Mutating a minibinder against an avidin family protein

The target is an avidin family protein from an unclassified Nitrosospira: MIVFCSAGVSASSIDPPMLGNAKRISGKWVGHYECFDGKTGVTLMLTGHKNGKVEGSFSFYPMSSSADMATGRFALVGFYYYDGSMILDSGAWIEKPEGHETISLRGKVNPEFDTFTGTVPECFNAEFSLEKMQRLHYDKTLD

The starting minibinder, our first template: MKRMTFRVYDPEDAFIFMEELIKAPNVISFDLEPMDDENGEFMFQFTVFFKDLDELYKLLEDVKKKYGISESNVKIIGIVQ

Modelled complex:
Amino acid sequence: MIVFCSAGVSASSIDPPMLGNAKRISGKWVGHYECFDGKTGVTLMLTGHKNGKVEGSFSFYPMSSSADMATGRFALVGFYYYDGSMILDSGAWIEKPEGHETISLRGKVNPEFDTFTGTVPECFNAEFSLEKMQRLHYDKTLD
Amino acid sequence: MKRMTFRVYDPEDAFIFMEELIKAPNVISFDLEPMDDENGEFMFQFTVFFKDLDELYKLLEDVKKKYGISESNVKIIGIVQ
Repeated sequence: MIVFCSAGVSASSIDPPMLGNAKRISGKWVGHYECFDGKTGVTLMLTGHKNGKVEGSFSFYPMSSSADMATGRFALVGFYYYDGSMILDSGAWIEKPEGHETISLRGKVNPEFDTFTGTVPECFNAEFSLEKMQRLHYDKTLD
Repeated sequence: MKRMTFRVYDPEDAFIFMEELIKAPNVISFDLEPMDDENGEFMFQFTVFFKDLDELYKLLEDVKKKYGISESNVKIIGIVQ
């Protein structure tokens, strides 16, 4: 039996303040991913806690003229880790379209807390890229 | 144009205010910015454009009371009428 312990770069070089910064995950994250149904728009509303727990919702919707794409929303629960990784698993459906299953997100948040990139395991590790909205503007006169 | 700037230091509380501002007829528009305050403390800064100041004060007080939001979590930092 050959046992190789590949000791990669130690996470000890990570800035200690990053461990206490999970609160900075909190906000609205927008982007897309592509799976069997084509390009899907994604909006996350996340709350990060100082213990690393992350909660929120995952909303999805068609990004273009694909008439058969559905809209839906489900809960998210997960964790943000000191090395910048974040794992978000699905919880209960909030708005379930017919014939759809939830997904999970596995990826990394950059040190600036403005990008979250990774893969969707349920979709053959399709890549996703989400950006944190730095300013949310709501104008009720545009309705 | 009438505006108020206030800060909310707890993310869950900030999202509650966001949803209430969306629903409020007195509110014309608003911006929400996650940022650091002068002391480096993370918070959400709201800039709210509104019709009537007394109604906006009442909304903020009603939201704090309804959801049990701590007074220390909410700071009004500017008003322009």

Every structure here, and every rise or fall in binding, is a computational estimate rather than a measurement.

1. Q: Does P11->A/F30->M/F44->P improve the minibinder's binding to the target? A: No, predicted binding is far worse, and the template stays. In the template, P11 of the first helix rests against target K23 and S26, F30 of the second strand meets target Y138 with both backbone and side chain, and F44 of the third strand touches target S26. The mutant cannot be placed reliably on the target. Proline lacks a backbone NH and may disrupt the third strand, but the three effects cannot be separated.

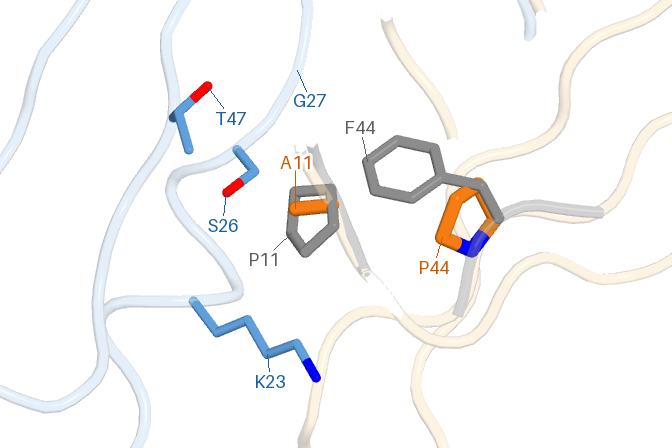
P11->A and F44->P, laid onto the template's pose near target K23, S26, G27 and T47, with old side chains gray, new ones orange and target residues blue. The close-ups each come from a single predicted structure, whose polar contacts are dashed; the text follows the consensus of the predictions, so the two can differ.

2. Q: Following Y9->W, how does the binder compare with the template? A: It is predicted to bind better, and becomes the new template. This loop residue makes a backbone hydrogen bond to target K23 with either side chain, while binder G40 gains one to target R24. The larger ring adds no contact of its own, so the benefit may be indirect, perhaps through a shift in how the binder sits.

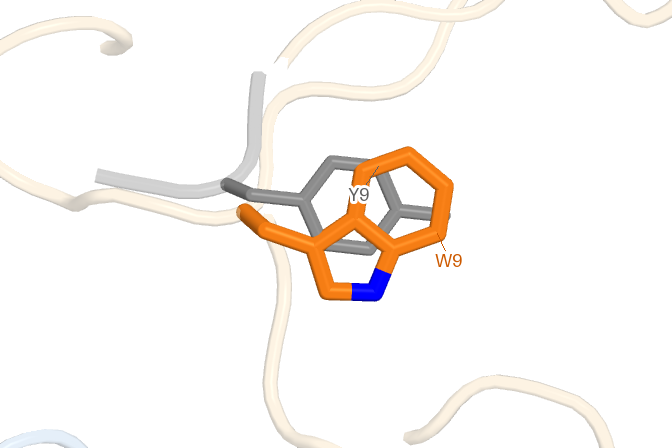
Y9->W, with no target residue close enough to be drawn.

3. Q: What is the impact of L32->F/D36->E on binding strength? A: Predicted strength drops sharply, so neither mutation is kept. Both lie on the second strand, where L32 pairs its backbone with target L136 and nestles against it, and D36 forms a salt bridge with target R24. No trustworthy bound arrangement emerges for the mutant. Phenylalanine may be too bulky, or the longer glutamate may misplace its charge.

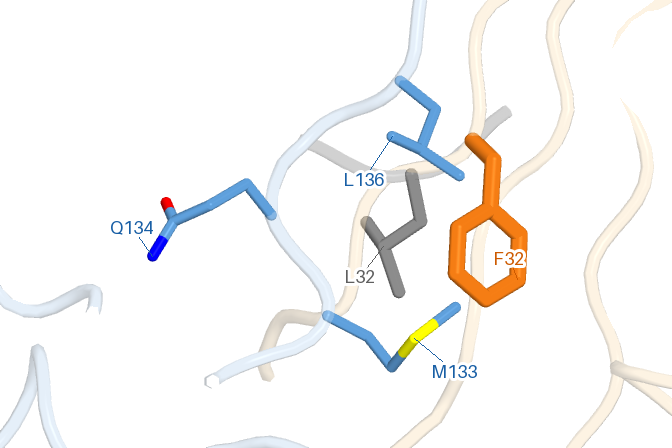
L32->F beside target M133, Q134 and L136.

4. Q: Does F15->L/I28->L/L32->I improve binding? A: No, it makes modelled binding much worse, and the template stands. Helical F15 covers target S26, M45 and T47, whereas leucine only grazes T47. Binder positions 28 and 32 keep their backbone hydrogen bonds to target K140 and L136, but I32 loses the packing against L136, and binder E33 comes away from target R135. All three replacements are hydrophobic, which suggests that size and shape matter as well.

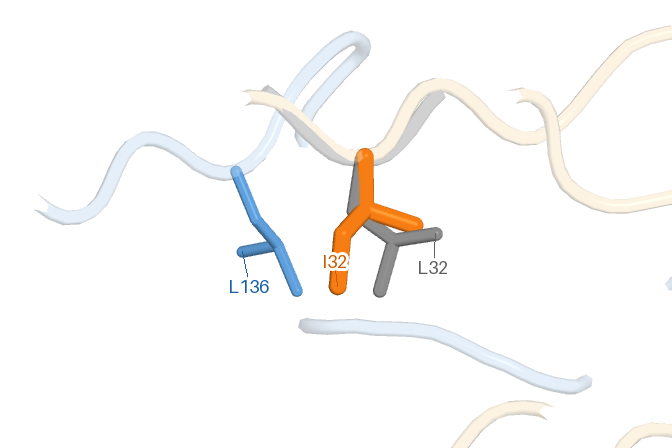
L32->I beside target L136.

5. Q: After K23->E/L32->A/P34->A, how does the binder compare with the template? A: It is expected to bind worse, and is set aside. The binder's own residue 23 scarcely reaches target K140 with either charge. A32 retains its backbone bond to target L136 but loses the packing, and binder E33 leaves target R135. There are gains too: A34 pairs its backbone with target Q134, as proline's nitrogen cannot, and binder M18 and D31 settle against target L136 and H137. Apparently these do not repay the losses.

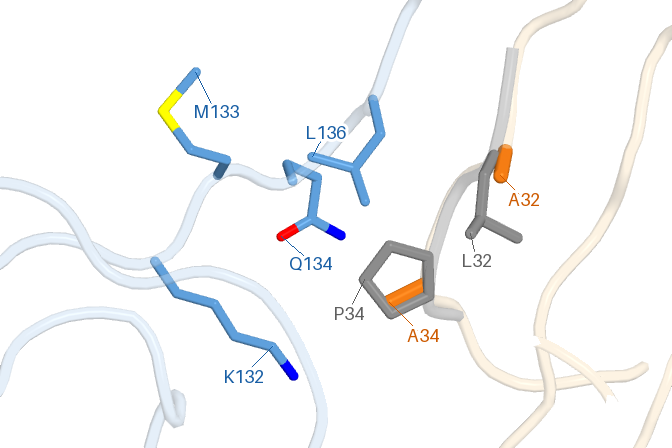
L32->A and P34->A along target K132, M133, Q134 and L136.

6. Q: What does S29->K/P34->D do to binding strength? A: Computed strength increases, and this mutant becomes the template. Where P34 only brushes the target, D34 forms a salt bridge with target K132 and a backbone hydrogen bond with target Q134. Earlier on the same strand, K29 lies against target D139 as serine does, but brings a complementary charge. The new salt bridge is a plausible cause, although neither mutation is tested alone.

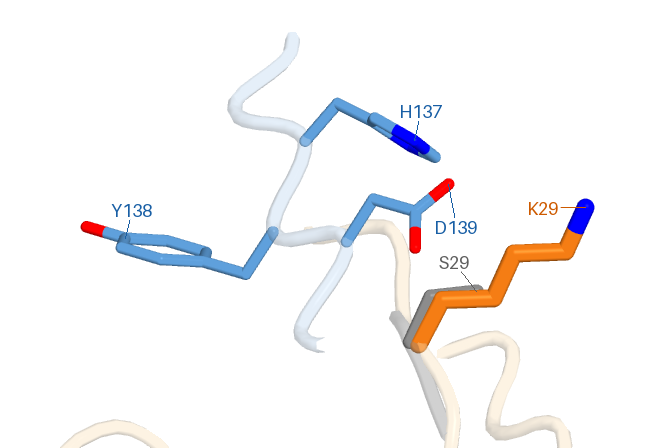
S29->K near target H137, Y138 and D139.

7. Q: Does D36->E/F42->L improve binding? A: No, predicted binding is far weaker, and we keep the template. There, D36 pairs with the charge of target R24, while F42 on the third strand lies against target K23 and R24. The mutant's position is too uncertain to assign contacts. Both mutations alter partners of that arginine, so keeping the charge and hydrophobicity may not suffice when reach and shape change.

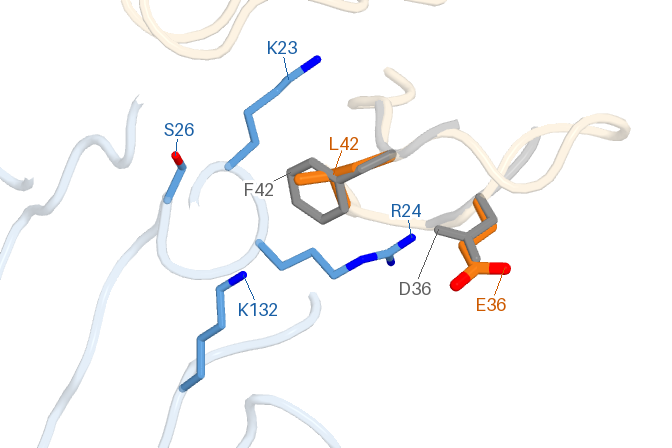
F42->L and D36->E, laid onto the template's pose near target K23, R24, S26 and K132.

8. Q: With P11->L/L32->E, how does the binder compare with the template? A: It binds far worse in the model, and is discarded. The template has P11 against target K23 and S26, and L32 against target L136; the mutant finds no dependable placement. Leucine gives up proline's compact, rigid ring, and glutamate brings a charge to a hydrophobic contact. Either could be responsible.

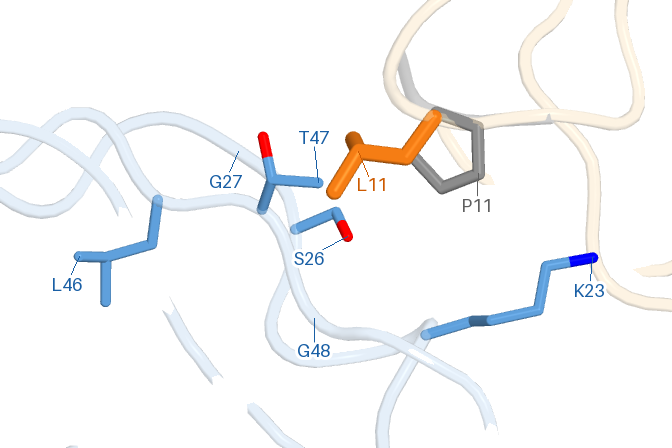
P11->L, laid onto the template's pose near target K23, S26, G27 and T47.

9. Q: How does D10->E/E12->A/F30->W affect binding strength? A: Predicted strength rises, and all three mutations enter the template. Loop residue D10 has no steady partner, but the longer E10 reaches target K23 to form a salt bridge. A12 gives up packing against target T47 and H49, yet removes a negative charge near target E55. W30 keeps the backbone bond to target Y138 and spreads its larger ring over L136, H137 and Y138. Each could help, and together they apparently outweigh the lost contacts of binder M18 with target Y138, L21 with target K140, and the D34 backbone with target Q134.

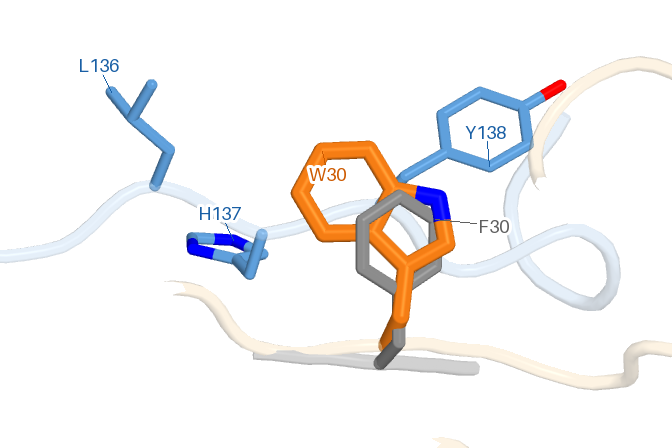
F30->W beside target L136, H137 and Y138.

10. Q: Does P11->E improve binding? A: No, it makes computed binding far worse, and proline stays. Proline's fit against target K23 and S26 gives way to a complex that cannot be modelled with confidence. A nearby lysine might seem to invite glutamate, but this lone mutation suggests that proline's shape, or its rigidity early in the helix, matters more than a possible charge pair.

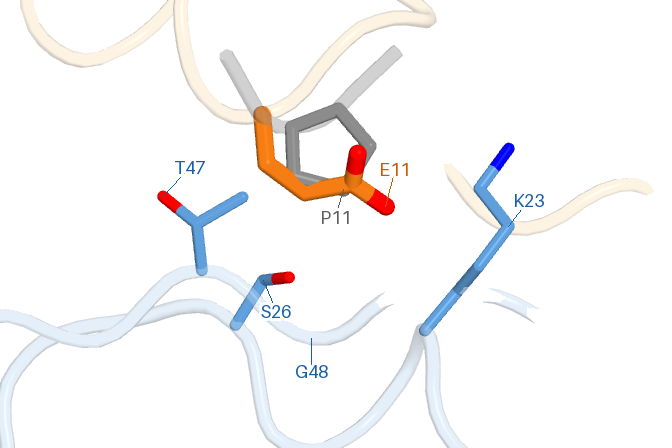
P11->E near target K23, S26, T47 and G48.

11. Q: Following D34->Y, how does the binder compare with the template? A: It is predicted to bind much worse, so aspartate remains. Tyrosine lies against target G27, K132 and Q134, but the salt bridge to K132 disappears, and binder F44 loses its contact with target S26. The ring touches more residues, yet probably costs a useful charge pair and disturbs the fit nearby.

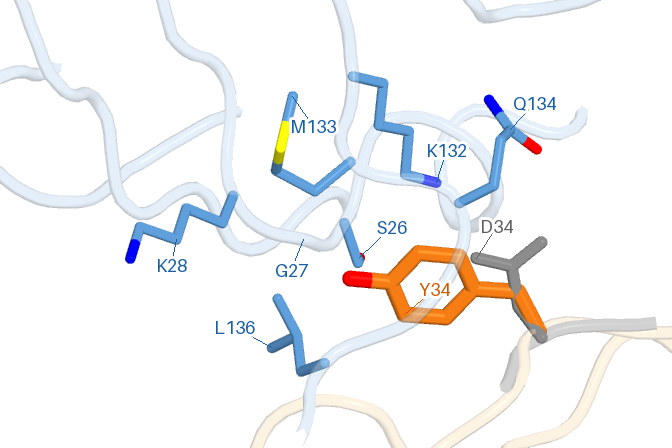
D34->Y among target residues including G27, K132 and Q134.

12. Q: What is the impact of I22->Y/K29->E/F42->L on binding strength? A: Modelled strength decreases, and the template is unchanged. Y22 on the helix still meets target Y138, and L42 still meets target K23 and R24. E29 gains a hydrogen bond to target H137, which binder D31 now also leans on, but it puts a negative charge beside target D139. That repulsion may contribute, as may the loss of binder W9's bond to target K23 and F44's contact with target S26.

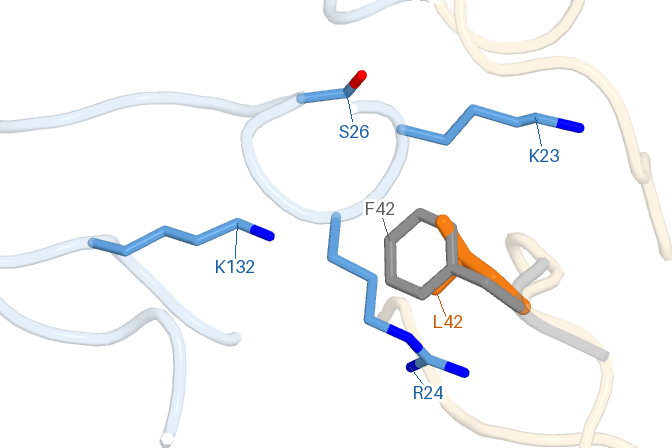
F42->L near target K23, R24, S26 and K132.

13. Q: Does W9->A/P11->Q/F42->Y improve binding? A: No, binding is expected to be far worse, and nothing is carried forward. All three template residues engage target K23, W9 through a backbone hydrogen bond and the others through packing. The mutant has no convincing docked position. Losing P11 is a reasonable suspect, given mutant 10, though the other two mutations may add to the damage.

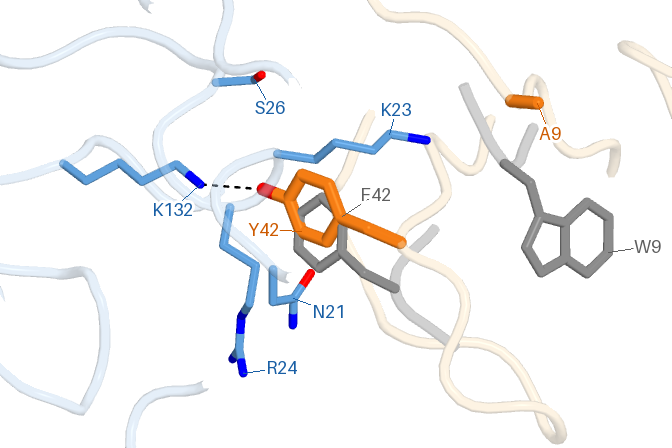
F42->Y and W9->A near target N21, K23, R24 and S26.

14. Q: After I22->F/F42->W, how does the binder compare with the template? A: Its predicted binding is far worse, and the template holds. F22 touches target Y138 just as isoleucine does, and W42 keeps target K23 and R24 while adding S26. These contacts do not explain the drop. The larger rings may strain the fit, but that is conjecture.

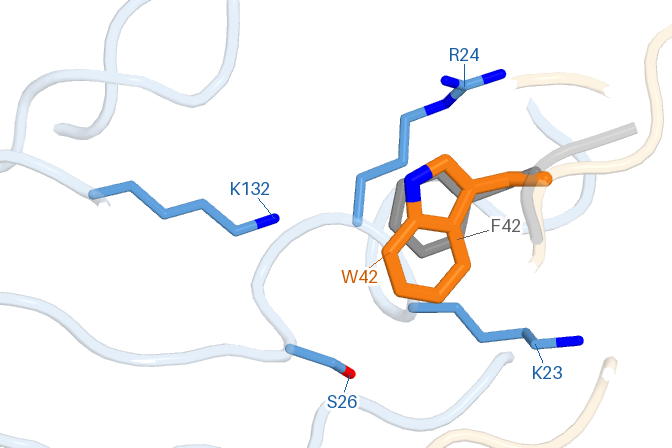
F42->W near target K23, R24, S26 and K132.

15. Q: What does E10->M/D31->T/E33->M do to binding strength? A: Computed strength falls steeply, and the mutant is dropped. In the template, E10 forms a salt bridge with target K23, while D31 and E33 only skim the target around R135. Where the mutant would sit is unclear. Removing three acidic side chains may weaken attraction to a surface rich in lysine and arginine, even where direct contact is light.

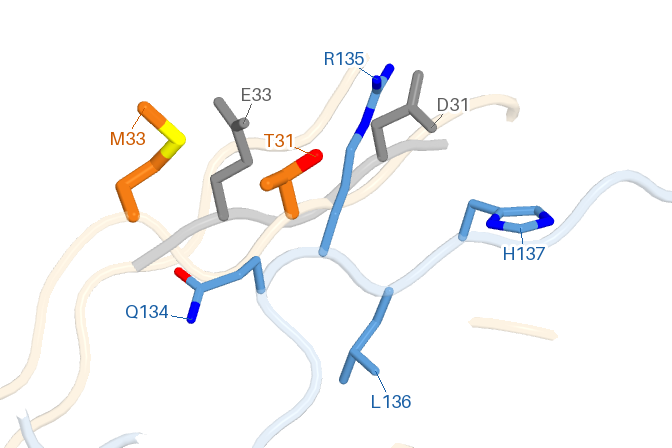
D31->T and E33->M, laid onto the template's pose along target Q134, R135, L136 and H137.

16. Q: Does E10->Y/L21->N/L32->A improve binding? A: No, predicted binding is much worse, and the template is retained. Y10 trades the salt bridge for packing against target K23 and K50, N21 loses a faint contact with target K140, and A32 keeps only its backbone bond to target L136. Binder D13 gains a hydrogen bond and packing with target T47, but W9 and P11 lose their hold on the target. The cost may therefore be shared between the strand and the start of the helix.

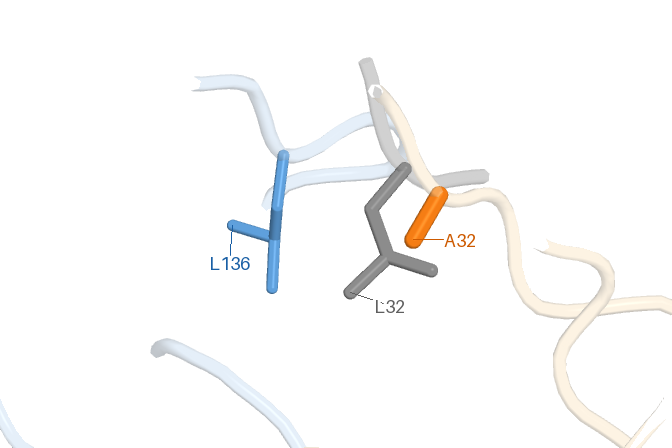
L32->A beside target L136.

The best design is mutant 9, which carries Y9->W/D10->E/E12->A/S29->K/F30->W/P34->D and is predicted to bind far better than the start, with a confidently modelled interface: MKRMTFRVWEPADAFIFMEELIKAPNVIKWDLEDMDDENGEFMFQFTVFFKDLDELYKLLEDVKKKYGISESNVKIIGIVQ

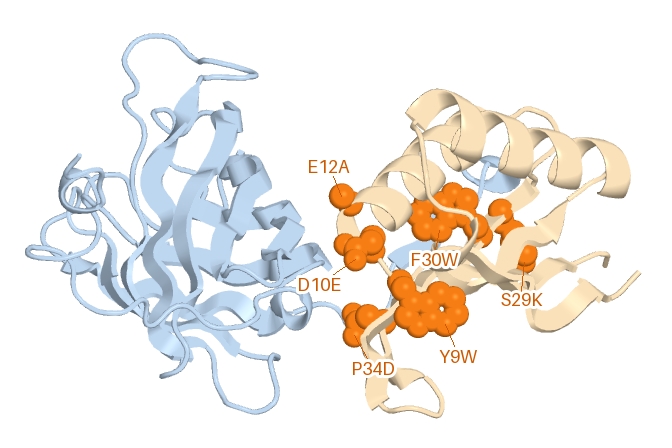
The final complex, with the target pale blue, the binder pale orange and the side chains that differ from the start as orange spheres.

So what does this target want from a binder? The predictions favor a strand that pairs with the target's backbone, joining binder I28, W30 and L32 to target K140, Y138 and L136. Along it they favor a broad aromatic ring at 30 and leucine at 32, with I22 from the helix also resting on target Y138. Every mutant that replaces L32 fares worse, although each carries other mutations too.

On the neighboring patch, the predictions favor binder P11 against target K23 and S26, F15 across target S26, G27, M45 and T47, F42 against target K23 and R24, and F44 against target S26. Tryptophan is preferred to tyrosine at binder position 9, possibly for an indirect reason. They also favor complementary charges around these contacts: binder E10, D34 and D36 for target K23, K132 and R24, lysine at 29 beside target D139, and an uncharged residue at 12 near target E55. Most of these charge preferences are inferred from combined mutations.

The clearest things to avoid, each predicted to be very costly on its own, are glutamate in place of binder P11 and tyrosine in place of D34. The combined mutants also argue against stripping acidic residues that face the target's basic ones, and against assuming that a similar or larger hydrophobic side chain will fit equally well.